The binder covers a mostly helical surface of a TonB C-terminal domain-containing protein from Sphingomonas. Aromatic and aliphatic side chains make up the middle of this patch, with charged residues, mainly arginines, around its rim. The binder, a 72-residue miniprotein, lays three strands and their neighboring loops across it.

Target sequence: MSVILLALAQAAQVTAFVSRSEGEEAPPALTVAATQESAASVPGDLSGLPELKFRRRRTMPPALSSFVRDEVAARRCEAADKRLRVNLAVLVAEDGQLRRIHPQAIGCPTVEQYASGVMLSMARANLLPVGETRWFRTSLLFQWQ

Starting binder: SPKYRKLAMFDYNGKISFLFILDKDDNIVEVYKVDDVAPDVTSGLTVKEVLKILEKQGKVKISDIDLSDDDD

Predicted structure:
Amino acid sequence: MSVILLALAQAAQVTAFVSRSEGEEAPPALTVAATQESAASVPGDLSGLPELKFRRRRTMPPALSSFVRDEVAARRCEAADKRLRVNLAVLVAEDGQLRRIHPQAIGCPTVEQYASGVMLSMARANLLPVGETRWFRTSLLFQWQ
Amino acid sequence: SPKYRKLAMFDYNGKISFLFILDKDDNIVEVYKVDDVAPDVTSGLTVKEVLKILEKQGKVKISDIDLSDDDD
């Protein structure tokens, strides 16, 4: 159990969401890994993955980029040209249910976790059936003045 | 009836790190970084505790937020 799922103390650079879970406690926050390691192993290279498609576009307010700007200004993150792209791998069940989101590491743990939450909000209940459980790629581009 | 939904992000330690406020179409309306809202609290807060802190700060009205179970 704890070996397979993460529980608490682990400082991990992975963010995992399941479409249910909890309050808790204890739930697992999830994983990362084990019982579905082969099917749920995060791909190392996203370039071969299909692009995630949304059922409908959802609006991102400008304030979403302000958080990233502030992390860069505080030097917790680096960005060129006042923009930052976070690439994400997203595991989608065959019926379109969102299973996991994993941001590619860019050296900015707070922005990586933040981008995962933005993607979760965009993707929940908003994906098409995909025929088999599989990983997709997607990205978020944050830009500010 | 509530106007908004909420979505909590948890770090690897199980601590809530962000709280997103969504409209009925799941557009993001507000985002709160929990460490900024409750800087003096270092242990894990529940979603309801974060909402109470935000309401005390005048930033949300809990009666407008659907507390049924989306995810904690």

Every structure here, and every gain, loss or tie in binding, is computed rather than measured. Each variant is a substitution in the binder, made on the working design (the best so far) and compared with it.

## Variant 1: Y12V

Y12V shortens a binder loop residue that rests against target L6, Q10, A11 and A12. The variant is predicted to bind about equally well. Valine finds no lasting partner, and binder N27 loses its hydrogen bond to the backbone of target T59, so these contacts seem to be worth little. The working design keeps Y12.

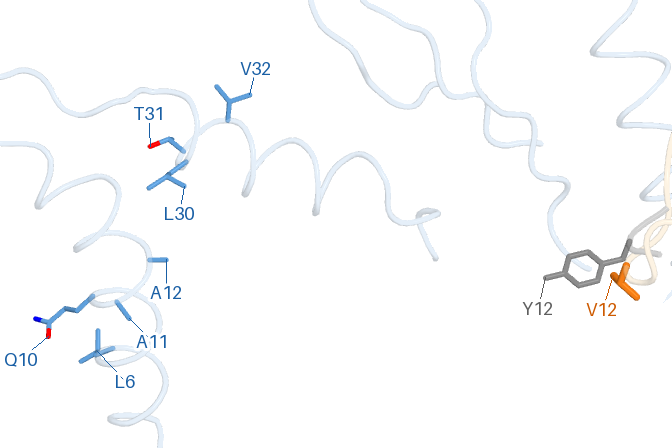
Y12V near target L6, Q10, A11 and A12, with the old side chain gray, the new one orange and target residues blue. Throughout, dashed lines are the polar contacts of just the one model drawn; a bond that most other predictions lack is treated as absent in the text.

## Variant 2: M9Q

M9Q puts an amide on the binder's first strand, where methionine lies over target S116 and G117. On this prediction, it would make binding weaker. The model cannot place the variant reliably. Glycine leaves the helix surface open here, and I suspect that covering it with glutamine buries a polar group without a partner.

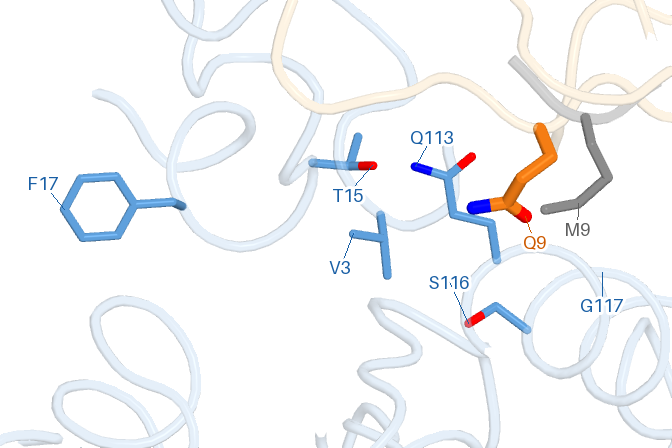
M9Q with target Q113, S116 and G117.

## Variant 3: F10K

F10K replaces a first-strand phenylalanine whose contact with target Q113 is a backbone hydrogen bond. My guess from the model is that it strengthens binding. Lysine makes no stable contact, but the binder shifts, and its D26 trades a salt bridge with target R58 for one with R124. The position may be largely exposed to water, which would suit a charge. F10K joins the working design.

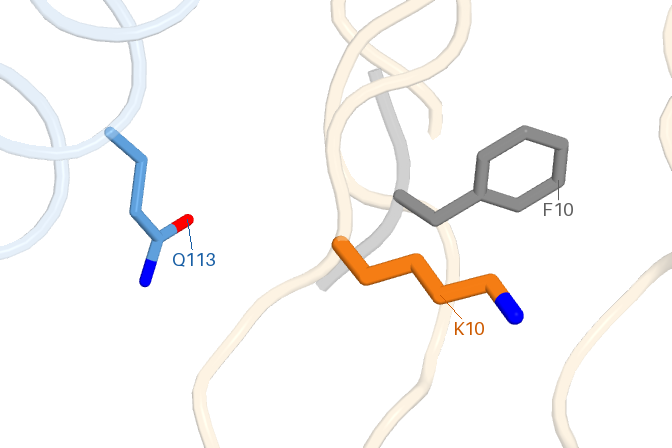
F10K beside target Q113.

## Variant 4: L7E

L7E brings an acid to the first strand, where leucine nestles against target L120 and S121. The predicted verdict is a severely impaired binder. No dependable arrangement of the complex emerges. The likely cost is that of stripping water from a carboxylate while giving up leucine's nonpolar contact.

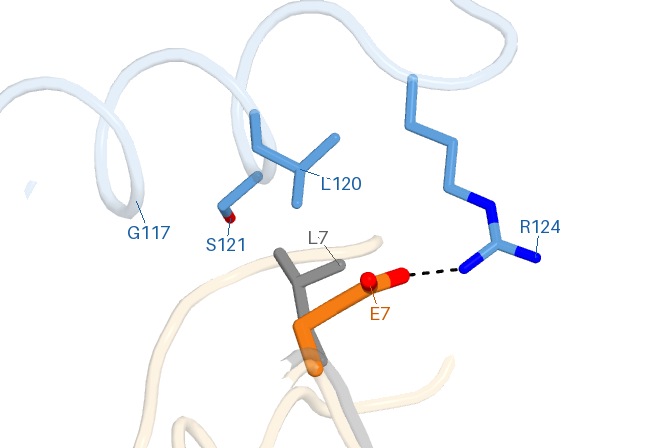
L7E with target G117, L120, S121 and R124.

## Variant 5: D26E

D26E lengthens a loop aspartate that has a backbone hydrogen bond to target R58 and lies against R124, forming a salt bridge. In the model it behaves as a compromised binder. Glutamate keeps the bridge and leans on target R58, but its backbone bond goes, and binder L22 leaves target S121. The extra methylene may push the loop out of position, although binder N27 regains its bond to target T59.

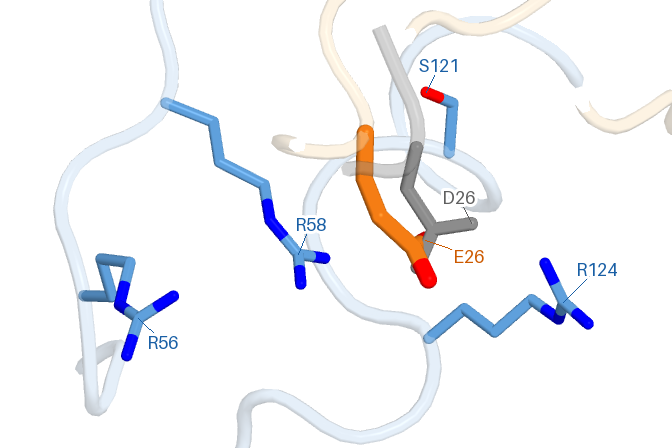
D26E among target R56, R58, S121 and R124.

## Variant 6: F18G

F18G removes a second-strand ring that sits against target F67, Q113 and Y114. This variant is expected to bind worse. Glycine holds none of those contacts, and as the binder moves, its M9 leaves target S116 and G117. New hydrogen bonds elsewhere apparently cannot make up for the empty space, and glycine may also loosen the strand.

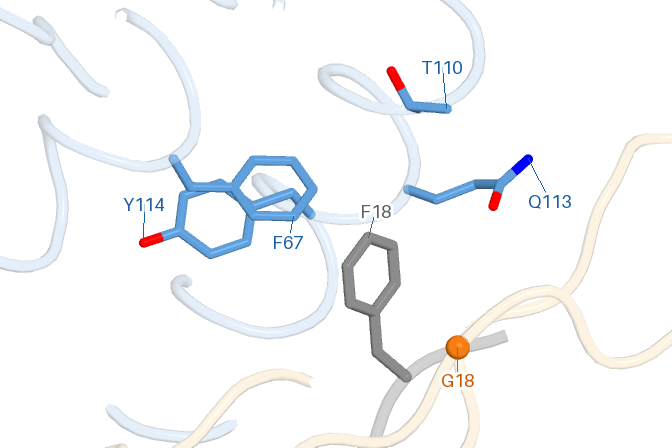
F18G with target F67, T110, Q113 and Y114.

## Variant 7: M9F

M9F sets a ring where binder methionine covers target S116 and G117. By this calculation, binding would be weaker, and the binder's placement becomes uncertain. Taken with M9Q, this suggests that the site needs a side chain both nonpolar and flexible enough to lie close to the helix.

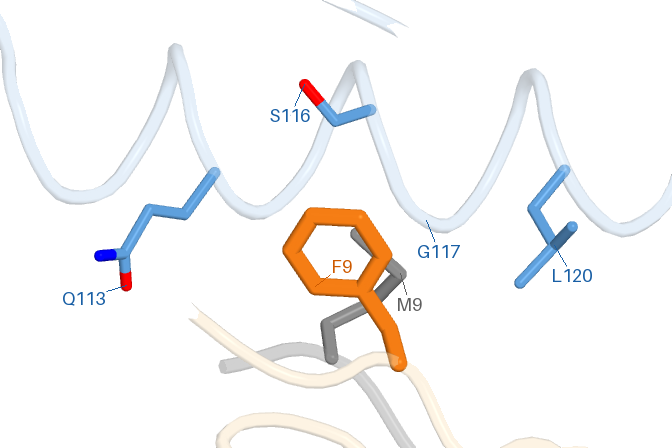
M9F with target Q113, S116, G117 and L120.

## Variant 8: I28V

I28V trims one carbon from a loop isoleucine touching target L64, V118 and S121. My reading of the prediction is that it weakens binding. Valine reaches only L64 of these, and in the shifted complex binder D26 loses its salt bridge to target R124. Isoleucine's length seems necessary to span this part of the patch.

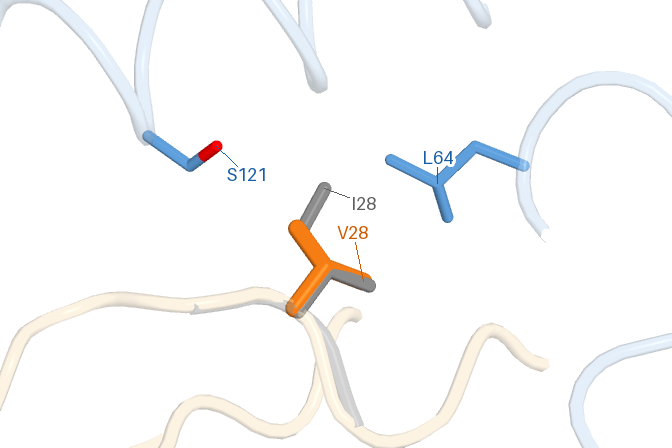
I28V near target L64 and S121, with the old binder laid onto the new pose.

## Variant 9: F18W

F18W enlarges the binder ring that meets target F67, Q113 and Y114. The computed verdict is a much poorer binder. There is no trustworthy pose from which to read contacts, but the indole is plausibly too bulky to let the strand settle against the helices.

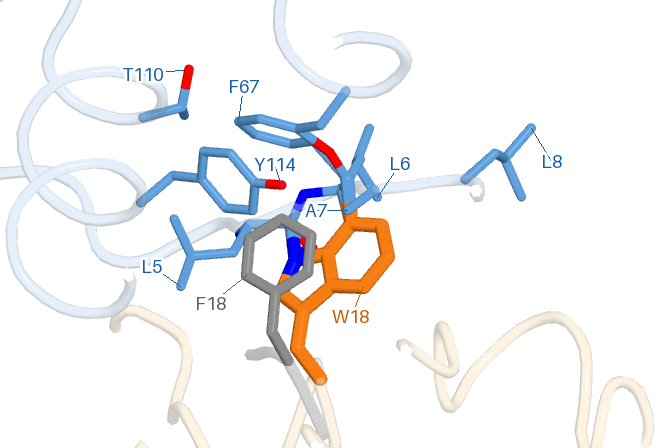
F18W with target F67, T110 and Y114, along with target L5 through L8.

## Variant 10: D35S

D35S takes the charge off a binder loop residue that has no persistent contact with the target. The variant behaves as an improved binder in the model. The pose changes, yet serine has no partner either, so the contacts do not explain the gain. D35S is carried forward alongside F10K.

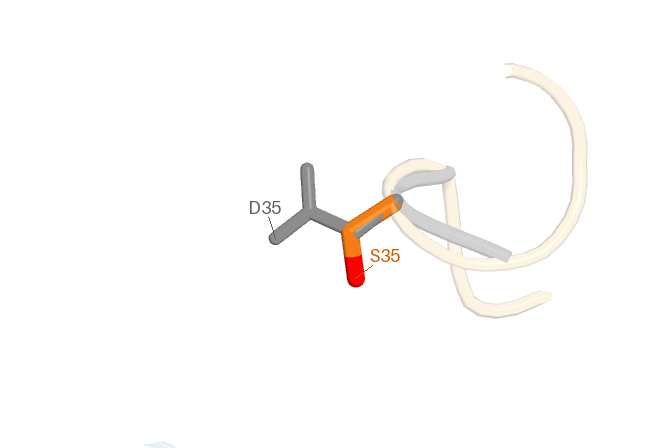
D35S with the old binder laid onto the new pose and no target residue near enough to draw.

## Variant 11: F20Q

F20Q swaps in an amide for the second-strand ring that covers target Y114, G117 and V118. The variant is predicted to bind far worse, and the model finds no convincing way to seat it. Phenylalanine probably fills the hollow over the glycine and shields its hydrophobic neighbors, which a narrower, polar side chain would do poorly.

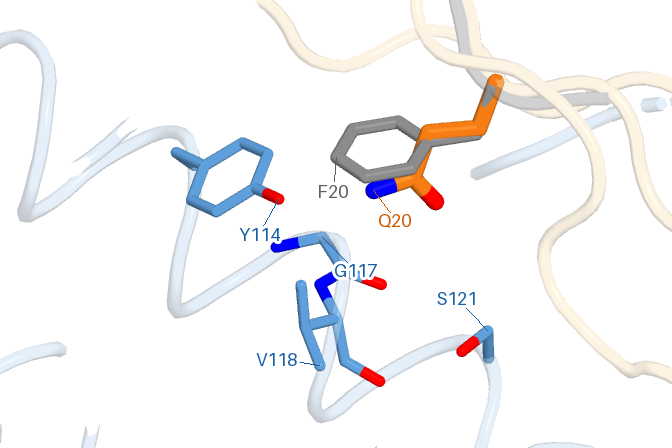
F20Q laid onto the earlier design's pose, with target Y114, G117, V118 and S121.

## Variant 12: K10M

K10M removes the charge from the binder lysine, which only grazes target Q113. On this prediction, binding would weaken. The binder shifts and methionine just brushes target V14. With so little to bury, a nonpolar chain presumably has no advantage over a well-hydrated lysine.

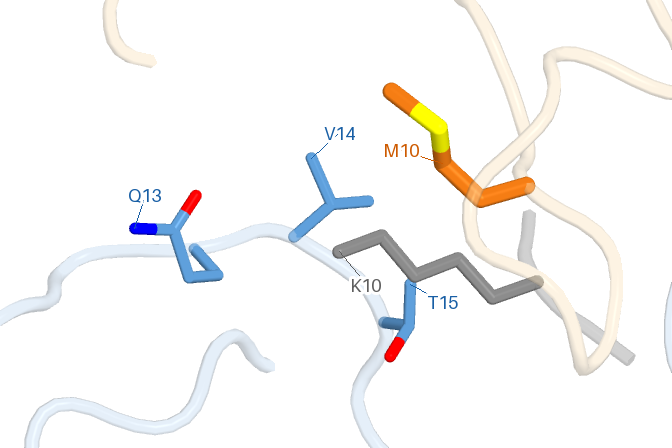
K10M near target Q13, V14 and T15.

## Variant 13: L7E

L7E is now made on the design carrying F10K/D35S, again replacing the leucine against target L120 and S121. Going by the model, I expect it to weaken binding greatly. Once more the complex is poorly defined. The same result in both backgrounds points to a local mismatch between the acid and this surface.

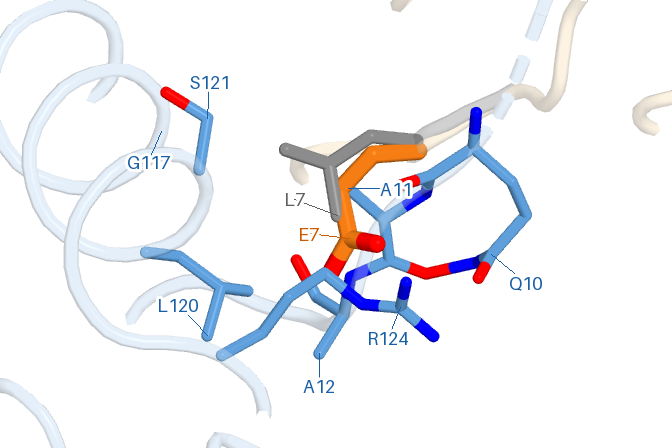
L7E laid onto the earlier design's pose, with target G117, L120, S121 and R124.

## Variant 14: K10Y

K10Y puts an aromatic ring where binder lysine skims target Q113. The predicted verdict is an impaired binder. Tyrosine reaches target L6, but the binder moves and its D26 loses the backbone hydrogen bond to target R58. Lysine now ranks above phenylalanine, methionine and tyrosine, consistent with a position that prefers something more polar.

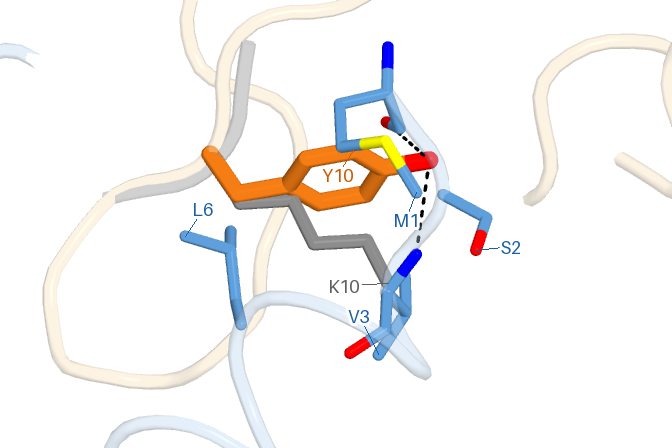
K10Y near target M1, S2, V3 and L6, with the old binder laid onto the new pose.

## Variant 15: K33R

K33R changes a third-strand lysine that forms a salt bridge with target E71 and lies near the like-charged R76. Computationally, it behaves as the equal of the working design. Arginine adds contact with target F67 while keeping both the attraction and the repulsion, which may be why little changes. K33 stays.

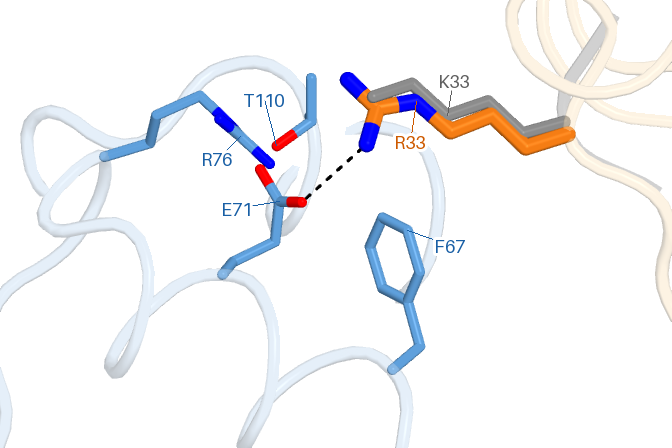
K33R with target F67, E71, R76 and T110.

## Variant 16: D11H

D11H replaces a binder loop aspartate that makes only glancing contact with target Q113. The variant is expected to bind much worse. Histidine touches Q113 just as lightly, and although the pose shifts, the contacts offer no explanation. Aspartate often stabilizes turns, so a role in shaping the loop is possible.

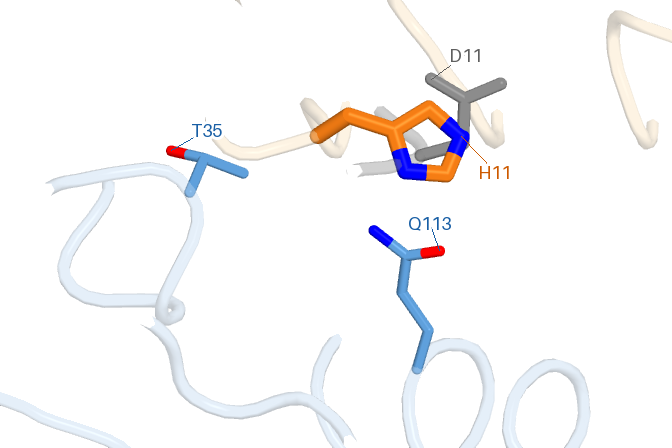
D11H with target T35 and Q113.

## Variant 17: F18L

F18L puts a branched aliphatic side chain in place of the binder ring against target F67, Q113 and Y114. On this prediction, it would make binding much stronger. Leucine keeps the same partners while the binder resettles, its Y12 gaining target P109 and its L7 giving up target S121. Given the glycine and tryptophan results, leucine probably fills the site without crowding it. F18L enters the working design.

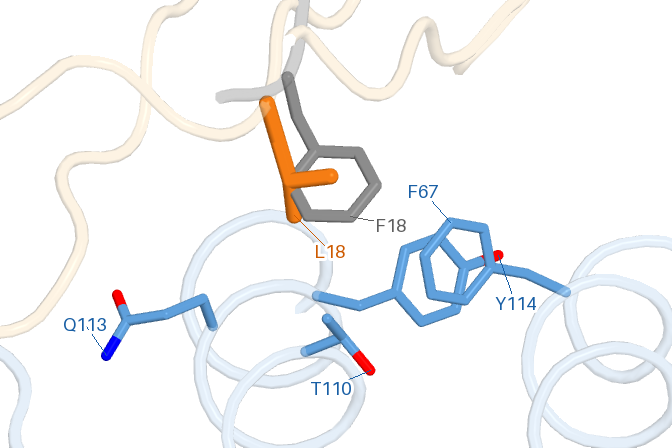
F18L with target F67, T110, Q113 and Y114.

## What the predictions favor

The best design overall is F10K/F18L/D35S, predicted to bind far better than the starting binder, with a confidently modelled interface.

Its sequence: SPKYRKLAMKDYNGKISLLFILDKDDNIVEVYKVSDVAPDVTSGLTVKEVLKILEKQGKVKISDIDLSDDDD

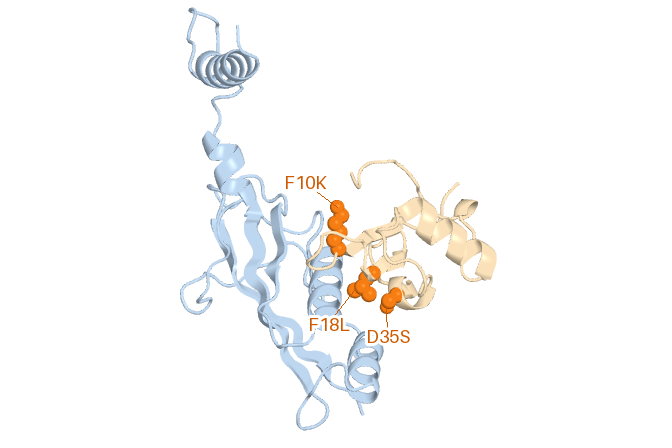
The whole final complex, with the target pale blue, the binder pale orange and the F10K/F18L/D35S side chains as orange spheres.

The predictions favor a closely fitted nonpolar face over the target helices. Binder L7, M9 and F20 surround target G117, binder L18 sits against target F67 and Y114, and binder I28 spans target L64, V118 and S121. Of the side chains tried, the model prefers leucine at 7, flexible methionine at 9, medium-sized leucine at 18, phenylalanine at 20 and the full length of isoleucine at 28. Binder L22 and V31 extend this face but are untested.

Around the binder's edge, the predictions favor lysine at 10, serine at 35 and aspartate at 11 and 26, though none is a steady contact in the final complex. Either lysine or arginine at 33 can pair with target E71, and binder position 12 tolerates valine, at least in the starting design.

What the predictions disfavor most is a charge at binder position 7, a polar amide at 20, excess bulk at 18 and histidine at 11. They also argue against emptying position 18, shortening 28, or putting an amide or a rigid ring at 9.